Edits to a minibinder against a halobacterial UspA domain-containing protein

The target is a UspA domain-containing protein from Halobacteria.

Target sequence: MSNLLDTVLLPVASEDDARSSARALAEQDYGTVTVVHIIEKADGAPDKASVEQREQAAEEMFEAARAELGDIETDVVYGADVAEAIFDAATDRDASAIVVTPRGGNRFIRLITGDVALRLVTETEHPVVVLPDRTDETADTETDE

Starting binder: SPMSPMEYSIYYLFRAMREYGFITEEEMDRLMREFRRAYRAGDLEGALRVLYRAIRLVLERAQ

All structures and outcomes here are computed predictions, not measurements, and may not reflect real binding.

Trial 1 is S9W, and its predicted effect is to reduce binding sharply relative to the starting template. S9, in the binder's first helix, hydrogen bonds to the backbone of V128 in a target strand. With tryptophan there, the binder has no reliable placement. The edit removes the hydroxyl and adds a ring that is probably too large to fit against the strand.

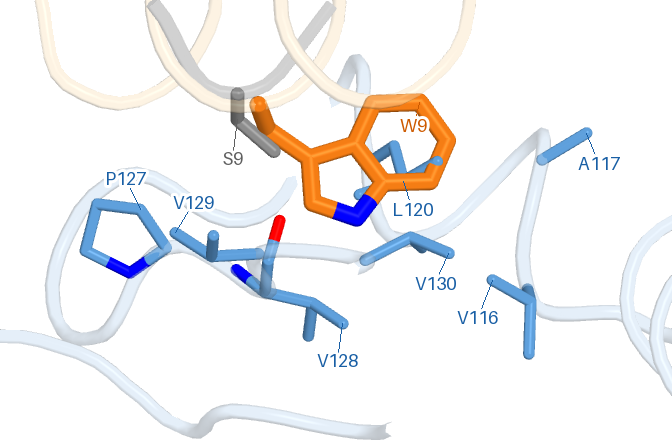
S9W laid onto the template's pose near target L120 and V128, with the old side chain gray, the new one orange and target residues blue. Each close-up shows one of several predicted models, with close polar atoms joined by dashes; the text counts only contacts that most of the models share.

Trial 2 is Y8I/S9I/Y20W, which in the modeled complex binds far less favorably than the template. Binder Y8 rests on target L4, S9 bonds to target V128, and Y20 lies against target G104, G105, F108 and P132 while hydrogen bonding to the backbone of target P102 and D133. The variant cannot be placed with confidence. Lost hydroxyls at 9 and 20 are a plausible cause, though no edit is isolated.

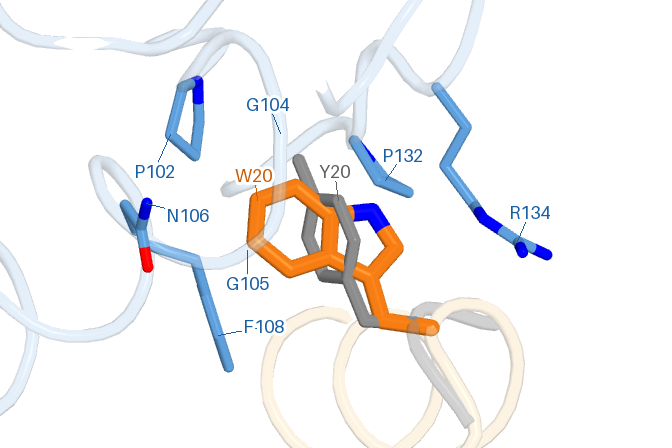
Y20W laid onto the template's pose near target P102, F108 and P132.

In trial 3, when Y52A is modeled, the complex is stabilized. Y52, in the binder's third helix, leans on target A117, whereas alanine makes no lasting contact. Binder P5 now reaches target E125 and P127, and Y8 also reaches that proline, while binder Y12 leaves target L131 and L51 leaves target A117. Removing the bulky ring may let the start of the first helix settle closer. Y52A enters the template.

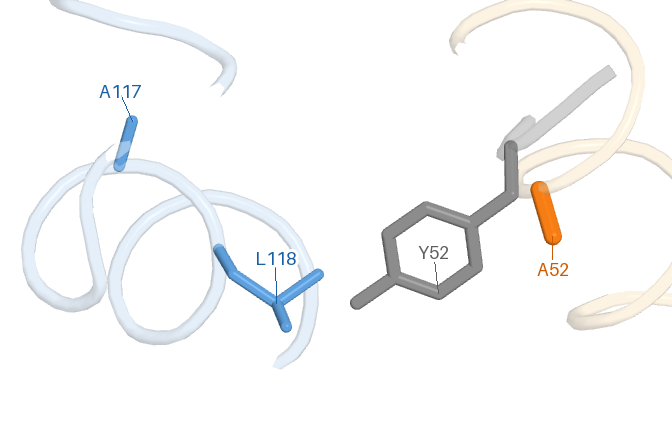
Y52A beside target A117 and L118.

With P5V, in trial 4, the binder is predicted to grip the target far worse. Binder P5 sits against the target stretch from T124 to P127, of which valine keeps only P127. Packing is also lost between binder Y8, S9 and A16 and target P127, V128 and V130, respectively. Proline's compact, rigid ring suits the start of a helix and may help seat this one along its length.

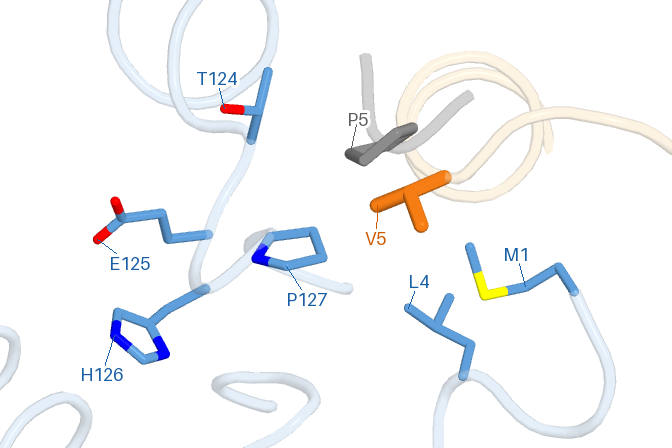
P5V beside target T124, E125, H126 and P127.

Swapping in M6A/S9Q/D29R, in trial 5, is expected to leave a much weaker binder. Binder M6 only grazes target V121, T122 and T124, and D29, in the second helix, has no stable contact. The variant finds no dependable pose. S9Q is a reasonable suspect, since glutamine can hydrogen bond but may be too long to take serine's place against target V128.

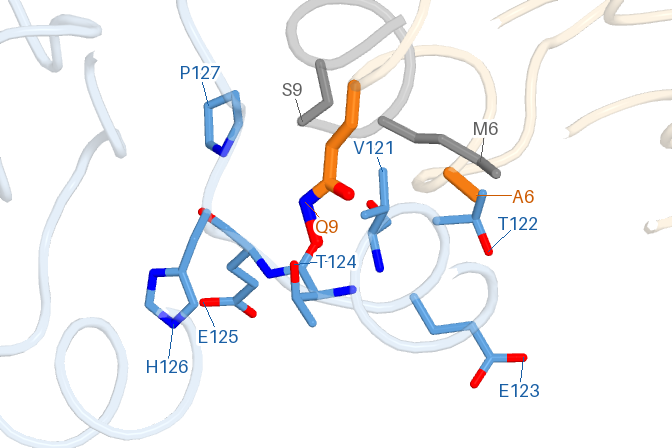
S9Q and M6A near the target stretch from V121 to P127.

Trial 6 compares Y12L/F22L/A62L with the template, and the better predicted binder is the template, by far. Binder Y12 covers target L4 and V129, the loop residue F22 meets target G105, F108 and I109, and A62 touches target I109. The variant's position is uncertain. Leucine keeps these sites nonpolar, so the trouble may be shape, with flat rings lost and a small residue enlarged.

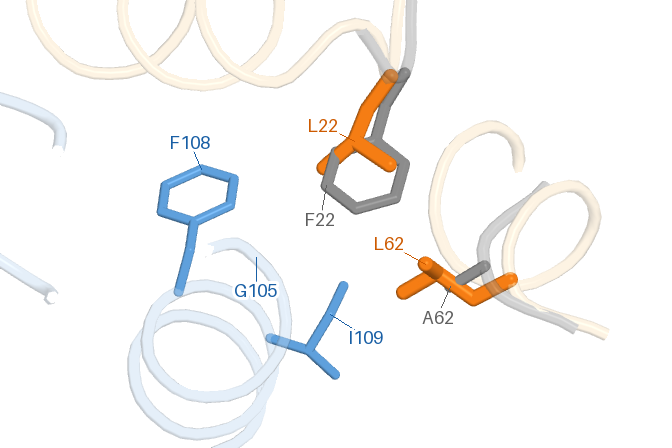
F22L and A62L laid onto the template's pose near target G105, F108 and I109.

Trial 7 is Y12V/L13D/Y20F, and its computed effect is a large reduction in binding. No convincing pose remains. Binder L13 lies against target F108 and I112, a hydrophobic patch where burying aspartate should be costly. Phenylalanine also lacks the hydroxyl that ties binder Y20 to the target backbone, and valine at 12 offers less surface to target L4 and V129. Any of these could contribute.

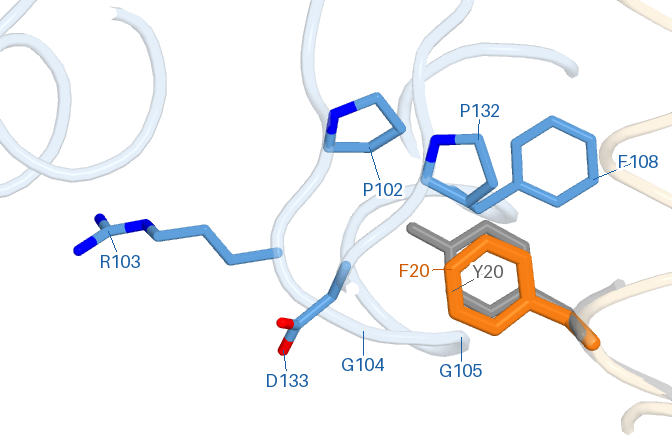
Y20F laid onto the template's pose near target P102, F108 and D133.

Trial 8 is Y12P/A16Y/Y20I, which in the modeled complex binds much less favorably than the template. All three edits fall in the binder's first helix, and the variant has no settled placement. Proline probably distorts the helix where Y12 met target L4 and V129. Tyrosine may overfill the space binder A16 occupies by target F108 and V130, and isoleucine cannot reproduce Y20's hydrogen bonds.

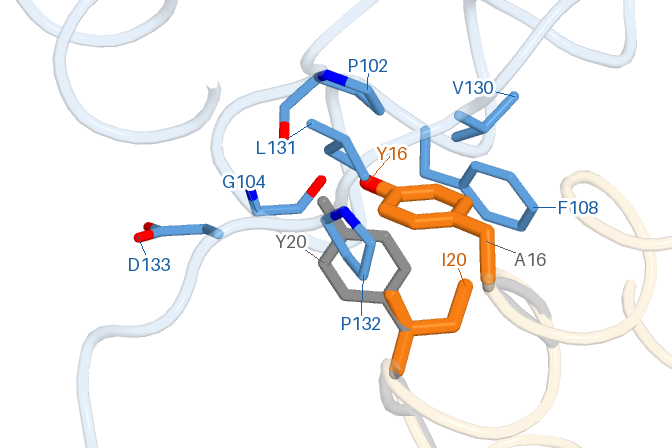
Y20I and A16Y laid onto the template's pose near target F108, V130 and P132.

In trial 9, when S4T/A41E/L48V is modeled, the complex is destabilized. Binder positions 4 and 41 make no lasting contact before or after. V48, in the third helix, picks up target V121, but binder S9 no longer packs against target V128 and A62 leaves target I109. These losses may outweigh the gain, although the contacts do not show which edit causes them.

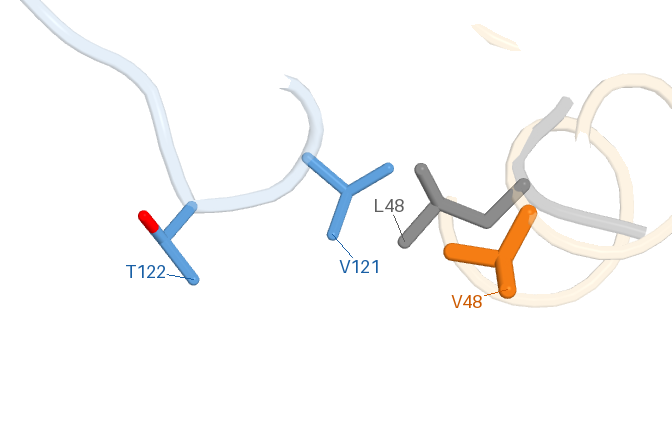
L48V beside target V121 and T122.

With Y8E/Y20F/L59N, in trial 10, the binder's predicted grip is far worse. Binder Y8 lies on target L4 and P127, and L59 on target I109 and T113. Charged or polar replacements probably suit these largely nonpolar surfaces poorly, and the variant cannot be reliably positioned. Y20F again removes a hydrogen-bonding hydroxyl, but its own share of the loss is unknown.

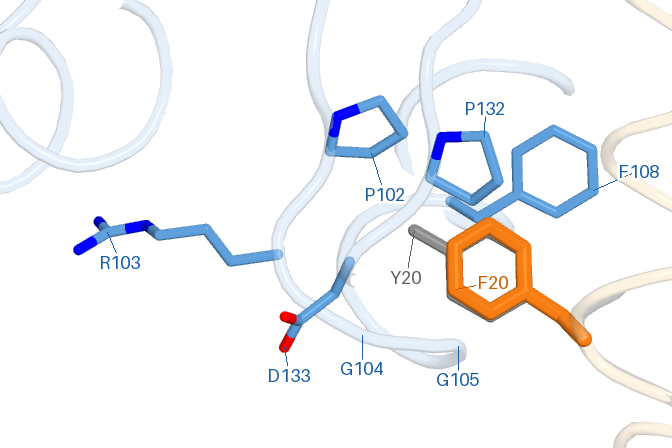
Y20F laid onto the template's pose near target P102, G104 and D133.

Swapping in P5K/A16T/M17I, in trial 11, is expected to weaken binding greatly. No clear pose emerges. Flexible lysine replaces the proline that fits against target T124 to P127, a position already sensitive to valine. Binder A16 and M17 both touch target F108, and their beta-branched replacements may fit it less well and are generally less favorable in a helix.

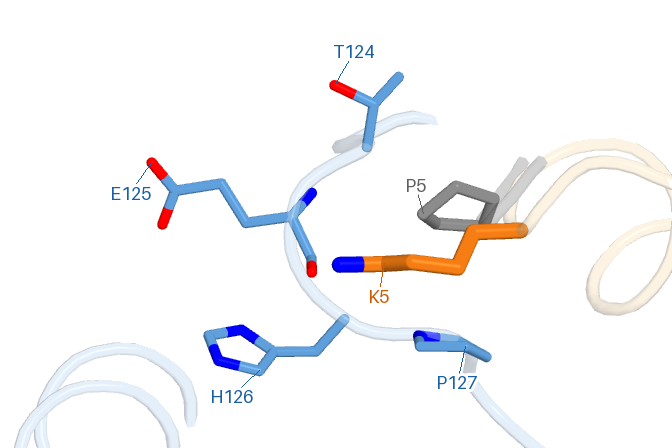
P5K laid onto the template's pose near target T124, E125, H126 and P127.

Trial 12 compares A38L with the template, and neither is clearly the better predicted binder. Position 38, in the binder's second helix, makes no stable target contact as alanine or leucine, which probably explains why the extra bulk matters little. The template keeps alanine.

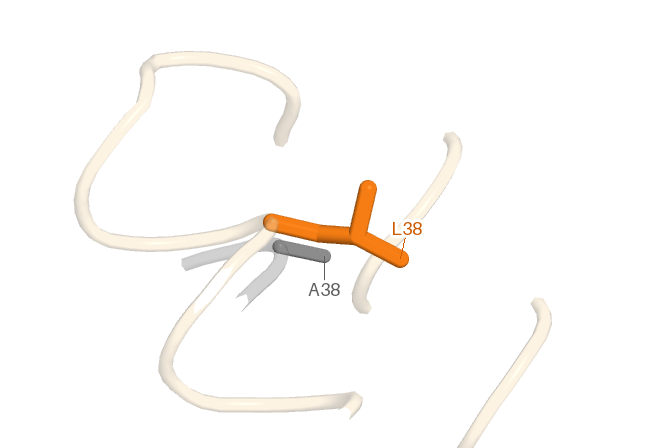
A38L, with no target residue close enough to be drawn.

Trial 13 is M6R/S9T/D43N, and its predicted effect is to improve binding. Where methionine only brushed the surface, binder R6 hydrogen bonds to the backbone of target T122 and T124 and rests against target T122 and E123. Binder T9 keeps the bond to target V128 and adds packing against target V121. Unlike tryptophan, isoleucine or glutamine, threonine preserves serine's short-reaching hydroxyl, adding just a methyl group. Binder I10 also gains target V121, while A62 loses target I109. The loop residue at 43 stays out of contact, so the edits at 6 and 9 are the likelier contributors. All three enter the template.

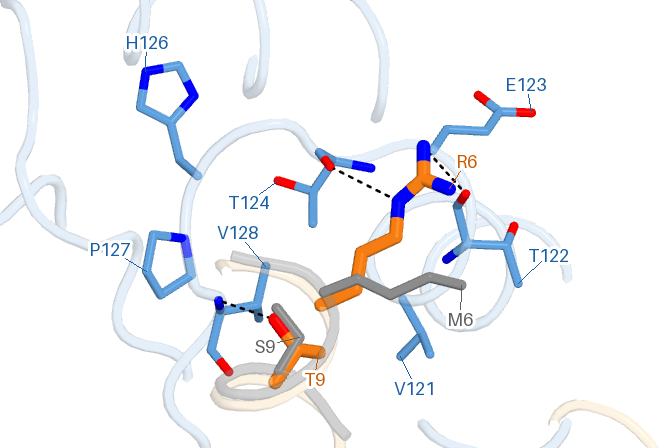
S9T and M6R beside target V121, T122, T124 and V128.

Trial 14 is Y8K/Y12V/I55L, which in the modeled complex binds far less favorably than the template. Binder Y8 contacts target P127, Y12 contacts target L4 and V129, and I55 contacts target I112. The variant has no trustworthy pose. Removing both aromatic rings probably strips packing from the first helix, though the subtler change of shape at 55 may also count.

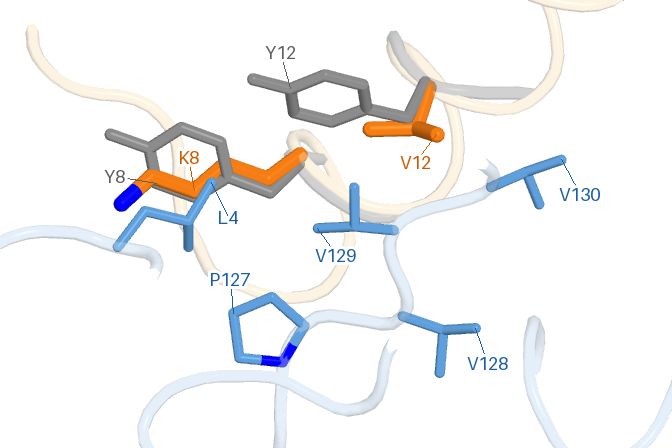
Y12V and Y8K laid onto the template's pose near target L4, P127 and V129.

In trial 15, when I10A/Y39N/A52E is modeled, the complex is stabilized. Binder position 10 gives up target V121, and 39 remains out of contact. E52 packs against target L118, presumably through its methylene groups, with no salt bridge apparent. Binder L51 gains target V121, L59 gains target I109, and L13 moves from target F108 to V130. A smaller residue at 10 may let the third helix fit more closely, but the edits are not separated. Binder R6 loses its backbone hydrogen bonds, which suggests they are dispensable. All three edits are carried forward.

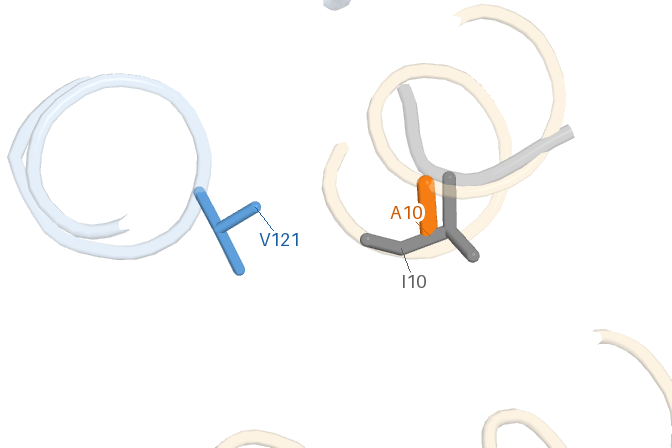
I10A beside target V121.

With L48I/L51K/E52K, in trial 16, the binder is predicted to grip the target worse. Binder I48 keeps target V121 and T122. K51 and K52 both touch target V121 but abandon target L118, and K51 hydrogen bonds to the backbone of target L120. The pose shifts, giving binder R6 a salt bridge to target E123, Y8 a contact with target S2, and Y12 a hydrogen bond to target Q28. Meanwhile, binder P5, R6 and Y8 lose target P127, V121 and L4, respectively. The new polar contacts apparently do not repay the lost packing, and the template stands.

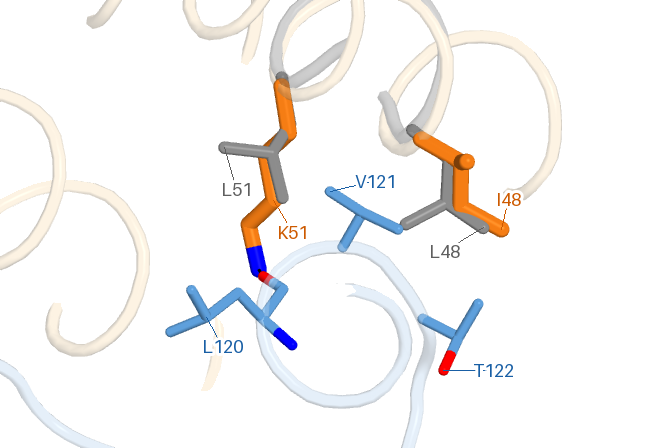
L48I and L51K near target L120, V121 and T122, with the old binder laid onto the new pose.

The best design is the one from trial 15. It carries M6R/S9T/I10A/Y39N/D43N/Y52E relative to the starting binder and is predicted to bind far better than it, with a confidently modeled interface.

Final binder: SPMSPREYTAYYLFRAMREYGFITEEEMDRLMREFRRANRAGNLEGALRVLERAIRLVLERAQ

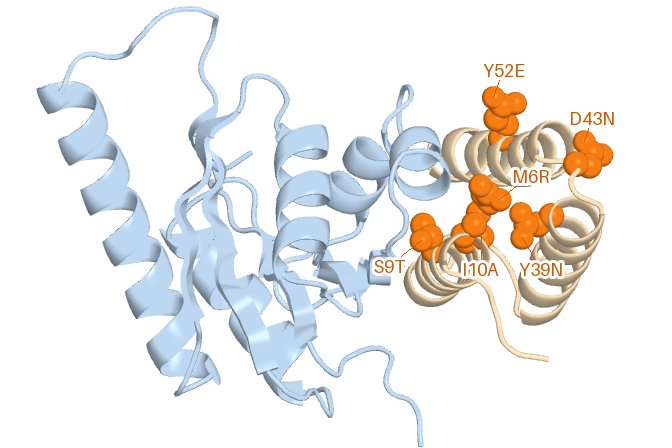
The whole final complex, with the target pale blue, the binder pale orange and side chains that differ from the start as orange spheres.

The predictions favor a first helix seated along target V128 to V130 and the neighboring loops. The clearest evidence supports proline at binder position 5, against target E125 to P127, and a small hydroxyl side chain at 9, bonded to the backbone of target V128. Combined edits suggest keeping aromatic rings at 8 and 12 over target L4, a hydrophobic residue at 13, alanine at 16 and methionine at 17 by target F108, and tyrosine at 20 to reach the backbone of target P102 and D133.

Against the target's helical residues I109, I112, L118 and V121, the predictions favor mostly nonpolar side chains at binder positions 22, 48, 51, 55, 58, 59 and 62. Alanine is preferred to tyrosine at 52, and the best design pairs glutamate there with alanine at 10 and arginine at 6. They disfavor bulk at 9 and, on the weaker evidence of combined edits, bulk at 16, proline in the middle of the first helix, and charged or polar replacements at 8, 13, 51 and 59.